Design review of an antibody Fv against a Methylobacterium DUF6894 domain-containing protein

Target, the DUF6894 domain-containing protein: MAKRFYFDLTDGHTTFLDTEGVLAADINEAVIEALEALREIRSGSELDDLEGSWKLVIRDEKGSARKTFSVW

Starting Fv: VH: QVQLVQSGAEVKKPGSSVKVSCKASGGSLDIYAIHWVRQAPGQGLEWIGRINFKSGKANYNQKFKGRATITADKSTSTAYMELSSLRSEDTAVYYCARRLLPVNLRLAYWGQGTLVTVSS VL: QIQLTQSPSSLSASVGDRVTITCSASSSISRMYWYQQKPGKAPKAWIYYTSQLFSGVPSRFSGSGSGTDYTLTISSLQPEDFATYYCQQSYGGLFTFGGGTKVEIK

Folding the sequences together gives this model.
Amino acid sequence: MAKRFYFDLTDGHTTFLDTEGVLAADINEAVIEALEALREIRSGSELDDLEGSWKLVIRDEKGSARKTFSVW
Amino acid sequence: QVQLVQSGAEVKKPGSSVKVSCKASGGSLDIYAIHWVRQAPGQGLEWIGRINFKSGKANYNQKFKGRATITADKSTSTAYMELSSLRSEDTAVYYCARRLLPVNLRLAYWGQGTLVTVSS
Amino acid sequence: QIQLTQSPSSLSASVGDRVTITCSASSSISRMYWYQQKPGKAPKAWIYYTSQLFSGVPSRFSGSGSGTDYTLTISSLQPEDFATYYCQQSYGGLFTFGGGTKVEIK
Repeated sequence: MAKRFYFDLTDGHTTFLDTEGVLAADINEAVIEALEALREIRSGSELDDLEGSWKLVIRDEKGSARKTFSVW
Repeated sequence: QVQLVQSGAEVKKPGSSVKVSCKASGGSLDIYAIHWVRQAPGQGLEWIGRINFKSGKANYNQKFKGRATITADKSTSTAYMELSSLRSEDTAVYYCARRLLPVNLRLAYWGQGTLVTVSS
Repeated sequence: QIQLTQSPSSLSASVGDRVTITCSASSSISRMYWYQQKPGKAPKAWIYYTSQLFSGVPSRFSGSGSGTDYTLTISSLQPEDFATYYCQQSYGGLFTFGGGTKVEIK
């Protein structure tokens, strides 16, 4: 049964909460989607205009942080 | 709800300039870019550029560098796109648009469009 | 700059038909985004992250692809689906749209 996972961005002070998320079968599929999102962001994006040490956090439907990646 | 309201239609002569405004409301605006996209009659969508309200940094499609100037006024939550040296080929509907989230690169919110007609 | 080639540029189909639209990138990208546009209206976000449906988009729509080749499919075309569809990507920080595919009633 598919579950919804959310990709929040944070620098430790500011957090952009993902309100749409992705539908994935499990955390492993959500990680694949998150890594693709990171590839896009790292190639160049409007996040480049924001200073800071940004992290992408995979949050599950219960609100628990499951996995974290450094954006830079 | 995020809303983008654009200035009204304009009729311009070749060689002149136009400045279209886009007022954003309904949400946190200072961390998102406003994008400008145009559509000539019967044609596809063409990205012009974007501006980040917080940083004031603009990025442009190379095709429009030298003619397009995108600016922002944080105090009024309004972005502007100015196109100079207008030609008949610049006749188009000009849209402003914004992403929903910084991690998601689609343009979720669109203004109503501003028709700019360039004719002699 | 990455270019997107949509195919076909237009098509005629009947209600109930299965419709497939392709979008090919000039070099490898991460994700594809899709928009629906009806005449006289601004484009609507339709599919994000290649395969995720935007809220309110009917389940007869699907998206897939990777690398350079991406598709949008309508499993059973409905009257409200007659529109122009655009693909979009932003790998490298610059936005590019496909040329559009107009879906018309036969």

The site combined an acidic helical face (E33, E36, E40), loops bearing further carboxylates (E20, E46, D49), and hydrophobic residues including F7, L9, F16, V22 and I41. In the starting design, CDR-H3 lay against L9, F16 and I41, while other heavy-chain residues surrounded E46 and D49. The light chain covered the helical face and the strand at V22 and L23.

Binder residues carry the prefix H: or L: for the heavy or light chain, and target residues have no prefix. Numbering is sequential along each chain and follows no antibody scheme. All structures and outcomes here were predicted computationally, and none was checked by experiment. Each variant was made from, and compared with, the best design up to that point, called the working design.

H:R106->K replaced a CDR-H3 arginine that formed a salt bridge with E20. Predicted affinity was lower, and the arginine stayed. The lysine kept the charge but only grazed E20. Hydrogen bonds from H:N104 to E20 and from L:S30 to E36 also disappeared, while others formed to S45. With so much shifting, the decline could not be assigned to the lost salt bridge alone.

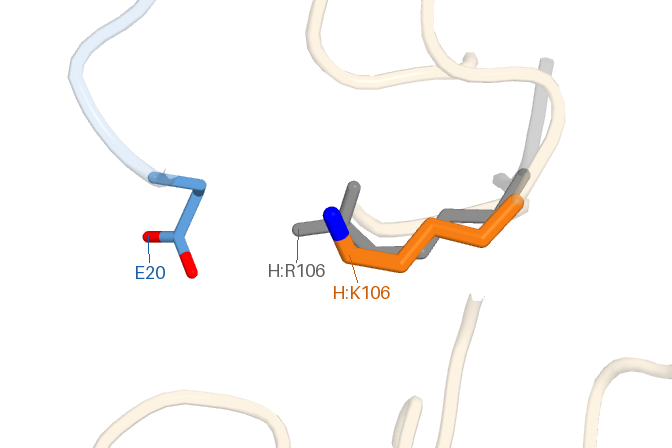
H:R106->K beside target E20, with the old side chain in gray, the new one in orange and the target in blue. The close-ups each come from a single predicted structure, whose polar contacts are dashed; only those that persist from model to model count as bonds in the text.

L:S51->K changed a CDR-L2 serine that had no consistent contact with the target. The mutation was expected to enhance affinity and entered the working design. The lysine formed a salt bridge with E29, and elsewhere H:N52 gained a hydrogen bond to D49. A long, positive side chain probably helped by reaching a carboxylate beyond the range of serine.

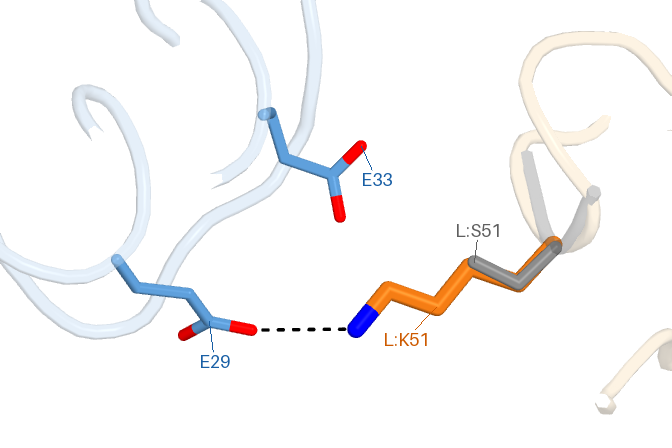
L:S51->K with target E29 and E33.

H:L105->V shortened a CDR-H3 leucine that rested against E40. The variant was level with the working design by the score and was not adopted. Valine still lay against E40, although L:Y91 lost its own contact there. The full length of leucine appeared unnecessary.

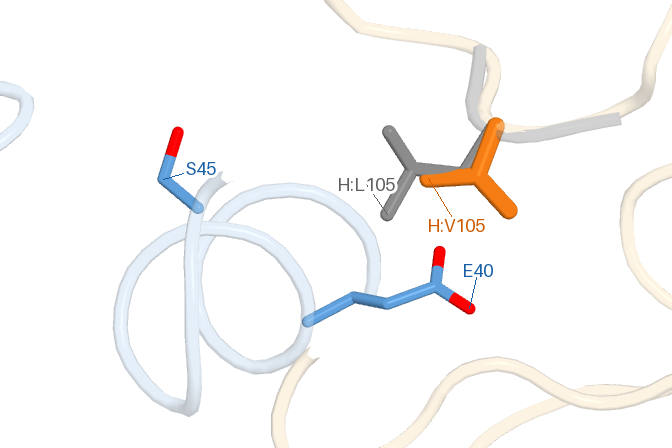
H:L105->V with target E40 and S45.

In CDR-H2, H:S55->D replaced a serine that touched D49 and hydrogen-bonded to it. Predicted affinity hardly moved, and serine was retained. The aspartate put a negative charge close to D49, and the hydrogen bond was gone. Such a pairing would normally repel; solvent exposure or a regained bond from L:S30 to the E36 backbone may have softened the cost.

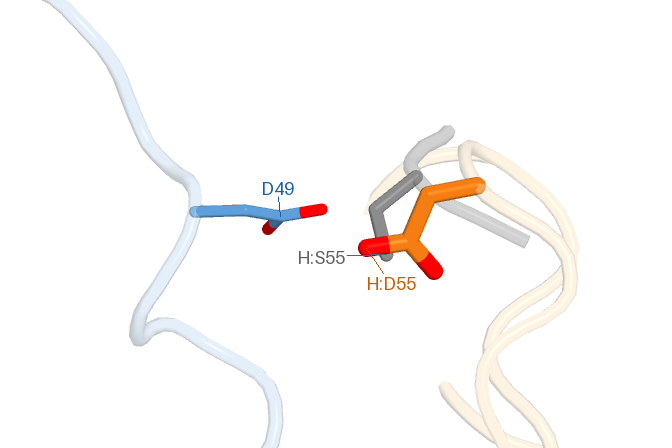
H:S55->D with target D49.

H:L105->N exchanged the leucine lying against E40 for a polar residue of similar size. The calculation had no clear preference, so leucine remained. Asparagine made only marginal contact with E40, and H:V103 drew away from I41. This suggested that close packing between position H:105 and E40 contributed little.

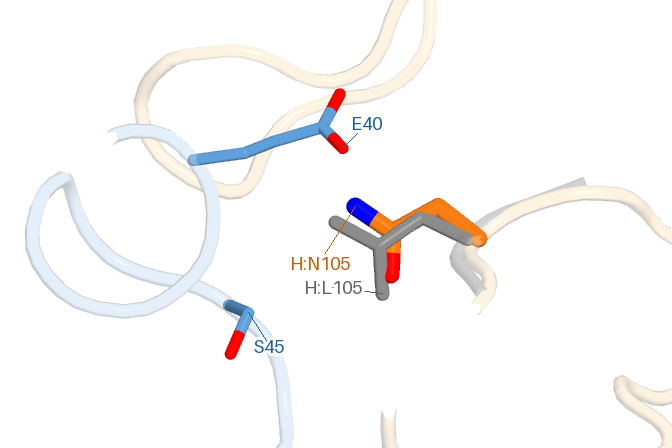
H:L105->N with target E40 and S45.

H:A33->R lengthened a CDR-H1 residue that sat against E46 and bonded to it through its own backbone. The result was a comparable predicted binder and was not carried forward. Arginine formed salt bridges with E46 and D49 and a hydrogen bond to the E46 backbone, but H:H35 and H:N52 lost their hydrogen bonds to E46. The added charge seemed to trade one set of interactions for another around an already well-served carboxylate.

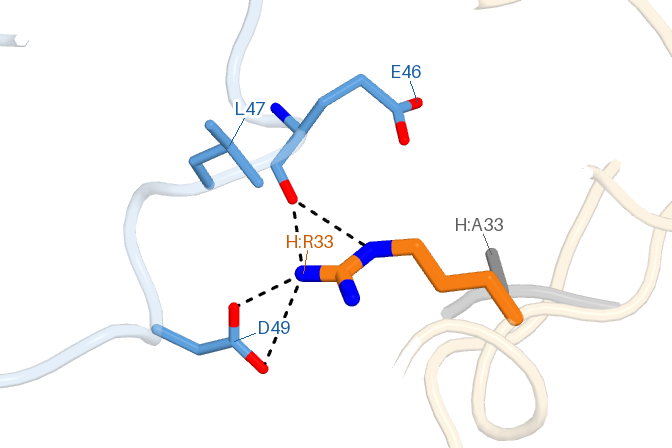
H:A33->R with target E46, L47 and D49.

H:R106->Y put an aromatic ring in place of the arginine paired with E20. Predicted affinity was essentially unchanged, and the working design stood. Tyrosine scarcely reached E20, which picked up a hydrogen bond from L:S55, while H:N52 lost contacts with E46 and D49. The salt bridge therefore looked dispensable, perhaps because E20 could find another partner. Why tyrosine fared differently from lysine remained uncertain.

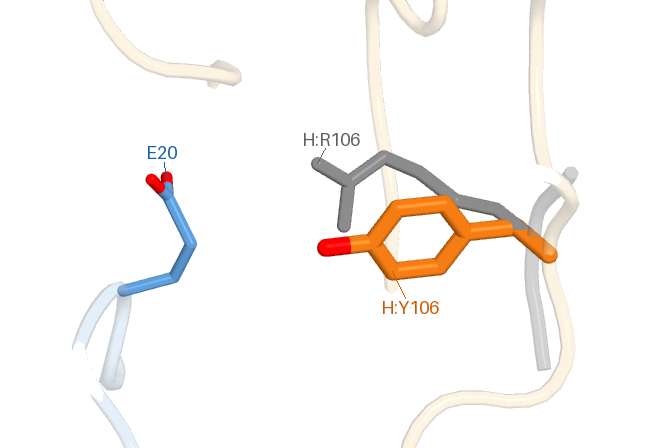
H:R106->Y with target E20.

H:I31->T altered a CDR-H1 isoleucine that nestled against F16 and L50. The variant was neither favored nor disfavored, and isoleucine was kept. Threonine only brushed F16 and no longer met L50, and the backbone bond from H:A33 to E46 was lost. This hydrophobic contact probably carried little of the interface.

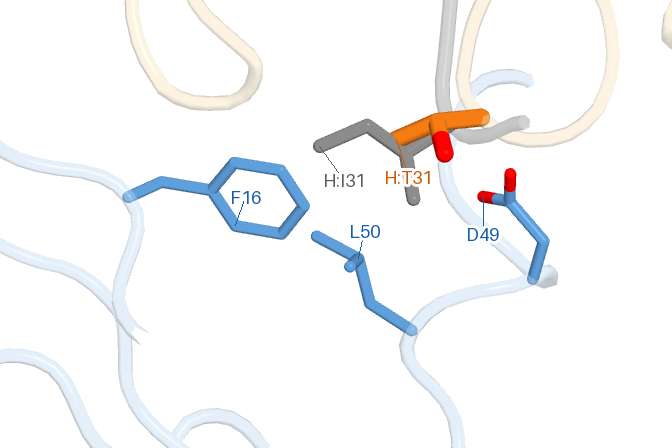
H:I31->T with target F16, D49 and L50.

In CDR-L1, L:Y33->K replaced a tyrosine that both leaned on E40 and hydrogen-bonded to it. This variant was a poorer predicted binder and was set aside. Lysine made a salt bridge with E40, but the ring's packing was lost, as were heavy-chain hydrogen bonds to E46 and D49. A charged group is costly to remove from water, so the ion pair may have been a poor exchange for a neutral donor that also filled space.

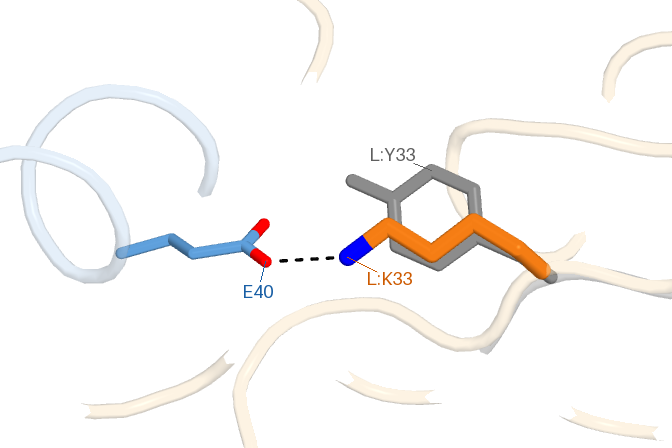
L:Y33->K with target E40.

H:L100->W enlarged a CDR-H3 leucine in contact with E20. The two designs were about equal by the score, and leucine stayed. Tryptophan met the same glutamate and found no further partner, although the light chain gained hydrogen bonds to E36 and R39. There seemed to be room for the larger ring but little for it to do.

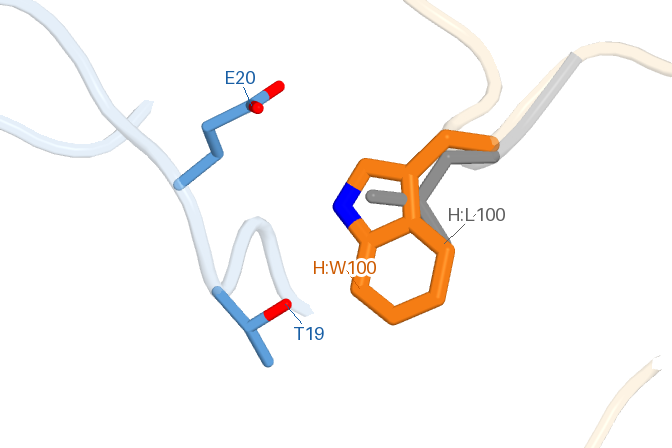
H:L100->W with target T19 and E20.

H:N104->Q added a methylene to a CDR-H3 asparagine that hydrogen-bonded to E20. The calculation favored this variant, which became the working design. Glutamine itself only skimmed E20 and G21, and both the H:R106 salt bridge and the H:L100 contact with E20 were lost. However, H:L101 now touched T19, and H:P102 settled against L17 and D18. The benefit plausibly came from a better seating of the loop as a whole.

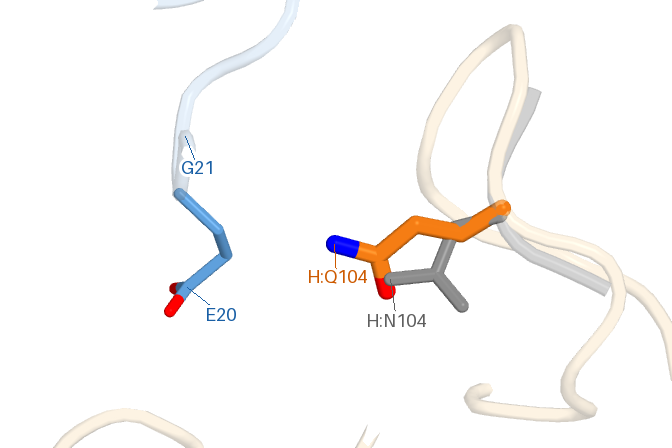
H:N104->Q with target E20 and G21.

L:F95->W enlarged a CDR-L3 phenylalanine that made no lasting contact with the target. The mutation was expected to reduce affinity and was dropped. Tryptophan reached E46, but H:A33 lost its backbone bond to that residue, and the contacts of H:S55 with D49 and H:L101 with T19 loosened. The bulkier ring may have crowded the polar arrangement around E46.

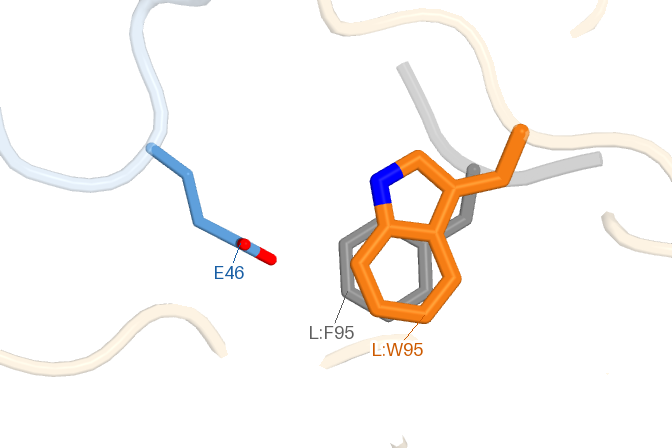
L:F95->W with target E46.

In CDR-H1, H:S28->Y replaced a serine that lay just at the edge of F16. The variant was inferior by the score, so serine remained. Tyrosine packed against F16, while L:Y91 lost contact with R39. An added aromatic pairing would ordinarily look useful, and the contacts did not clearly explain the result.

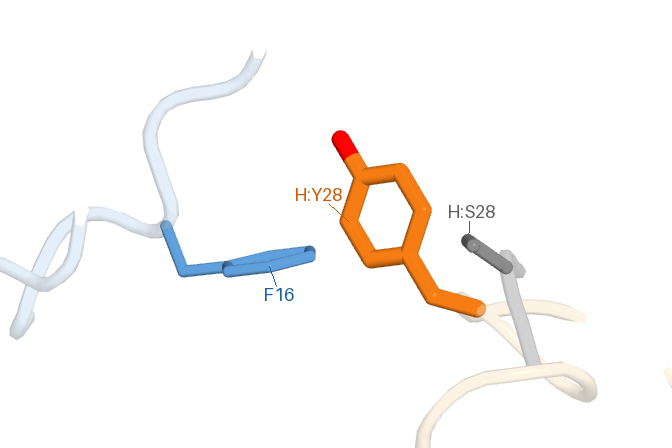
H:S28->Y with target F16.

L:Q52->F changed a CDR-L2 glutamine that lay against V22 and hydrogen-bonded to the backbone of target L23. Predicted affinity was much lower, and glutamine was kept. Phenylalanine touched V22, L23 and E33 but could not make the hydrogen bond, and CDR-H3 lost packing against L17, T19 and E20. Covering a backbone polar group without giving it a partner was a likely cause, possibly compounded by the changes at CDR-H3.

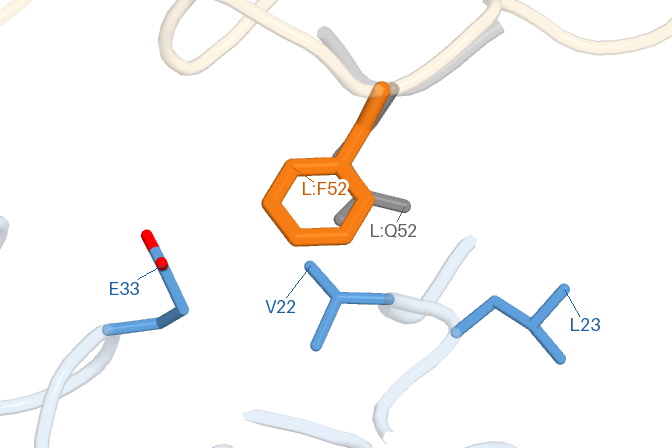
L:Q52->F with target V22, L23 and E33.

H:L105->Q replaced the leucine that, in this working design, contacted both E40 and S45. The variant was disfavored by the calculation and went no further. Glutamine held on to E40 but not S45, and CDR-H2 lost hydrogen bonds to the E46 backbone and to D49. Because valine and asparagine had been tolerated, polarity alone was an unlikely cause. The greater length of glutamine, or the presence of H:Q104 next door, may have mattered.

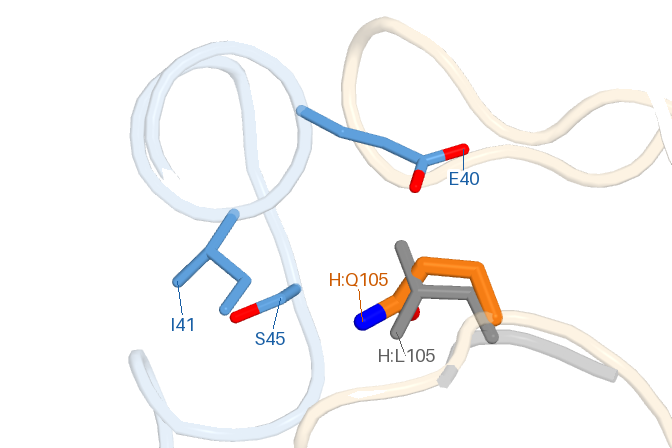
H:L105->Q with target E40, I41 and S45.

L:R31->Y replaced a CDR-L1 arginine that formed a salt bridge with E33, bonded to its backbone and lay across E36 and E40. The variant was a better predicted binder and became the working design. Tyrosine hydrogen-bonded to both the side chain and the backbone of E33, kept the packing against E36 and E40, and added A37. Nearby, L:S30 gained packing against E36, while L:S90 lost a hydrogen bond to E40. The ring probably fitted the helix surface better, with its hydroxyl still satisfying E33.

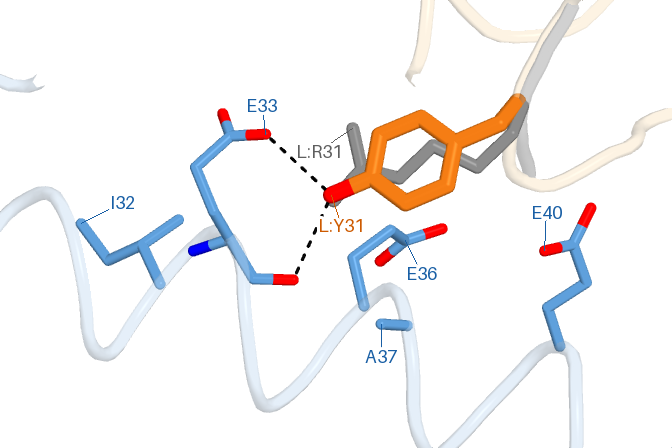
L:R31->Y with target I32, E33, E36, A37 and E40.

The best design overall carried L:S51->K, H:N104->Q and L:R31->Y. It was far superior to the start by the score, and its interface was predicted with confidence.

Final Fv: VH: QVQLVQSGAEVKKPGSSVKVSCKASGGSLDIYAIHWVRQAPGQGLEWIGRINFKSGKANYNQKFKGRATITADKSTSTAYMELSSLRSEDTAVYYCARRLLPVQLRLAYWGQGTLVTVSS VL: QIQLTQSPSSLSASVGDRVTITCSASSSISYMYWYQQKPGKAPKAWIYYTKQLFSGVPSRFSGSGSGTDYTLTISSLQPEDFATYYCQQSYGGLFTFGGGTKVEIK

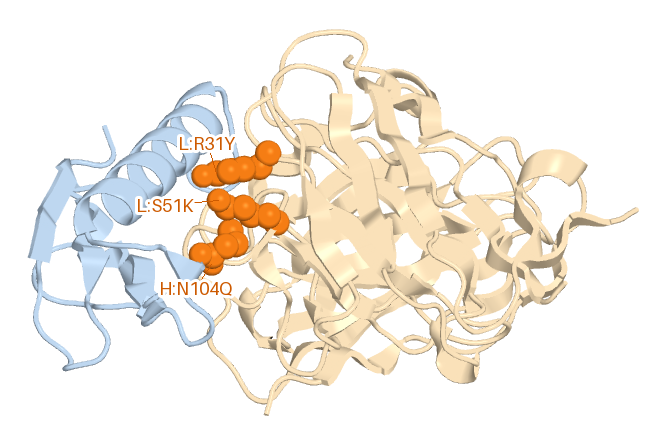
The whole final complex, with the target in pale blue, the binder in pale orange and the side chains that differ from the start as orange spheres.

Taken together, the predictions favored a hydrophobic CDR-H3 tip flanked by well-placed polar partners. H:P102 and H:V103 covered the patch formed by F7, L9, F16, I41 and L56, while H:H35 and H:R99 held E46 and H:K57 paired with D49. The backbones of L:G92 and L:G93 bonded to S43 and G44. None of these was varied, so their importance was inferred from the structure alone. Among the tested positions, the calculation preferred tyrosines at L:31 and L:33 against the acidic helix, glutamine at L:52 for the target backbone, and glutamine at H:104, apparently for the fit of the loop. It also preferred lysine at L:51, although the salt bridge to E29 was not among the final contacts. H:31, H:33, H:55 and H:100 each tolerated the one substitution tried.

The predictions argued most strongly against trading the hydrogen bond at L:52 for a nonpolar ring. They also disfavored added bulk at L:95 and H:28, lysine at L:33 and H:106, and glutamine at H:105. Acidic as the site was, a new salt bridge did not reliably raise predicted affinity, and at E33 and E40 the calculation favored side chains that could pack and hydrogen-bond at once.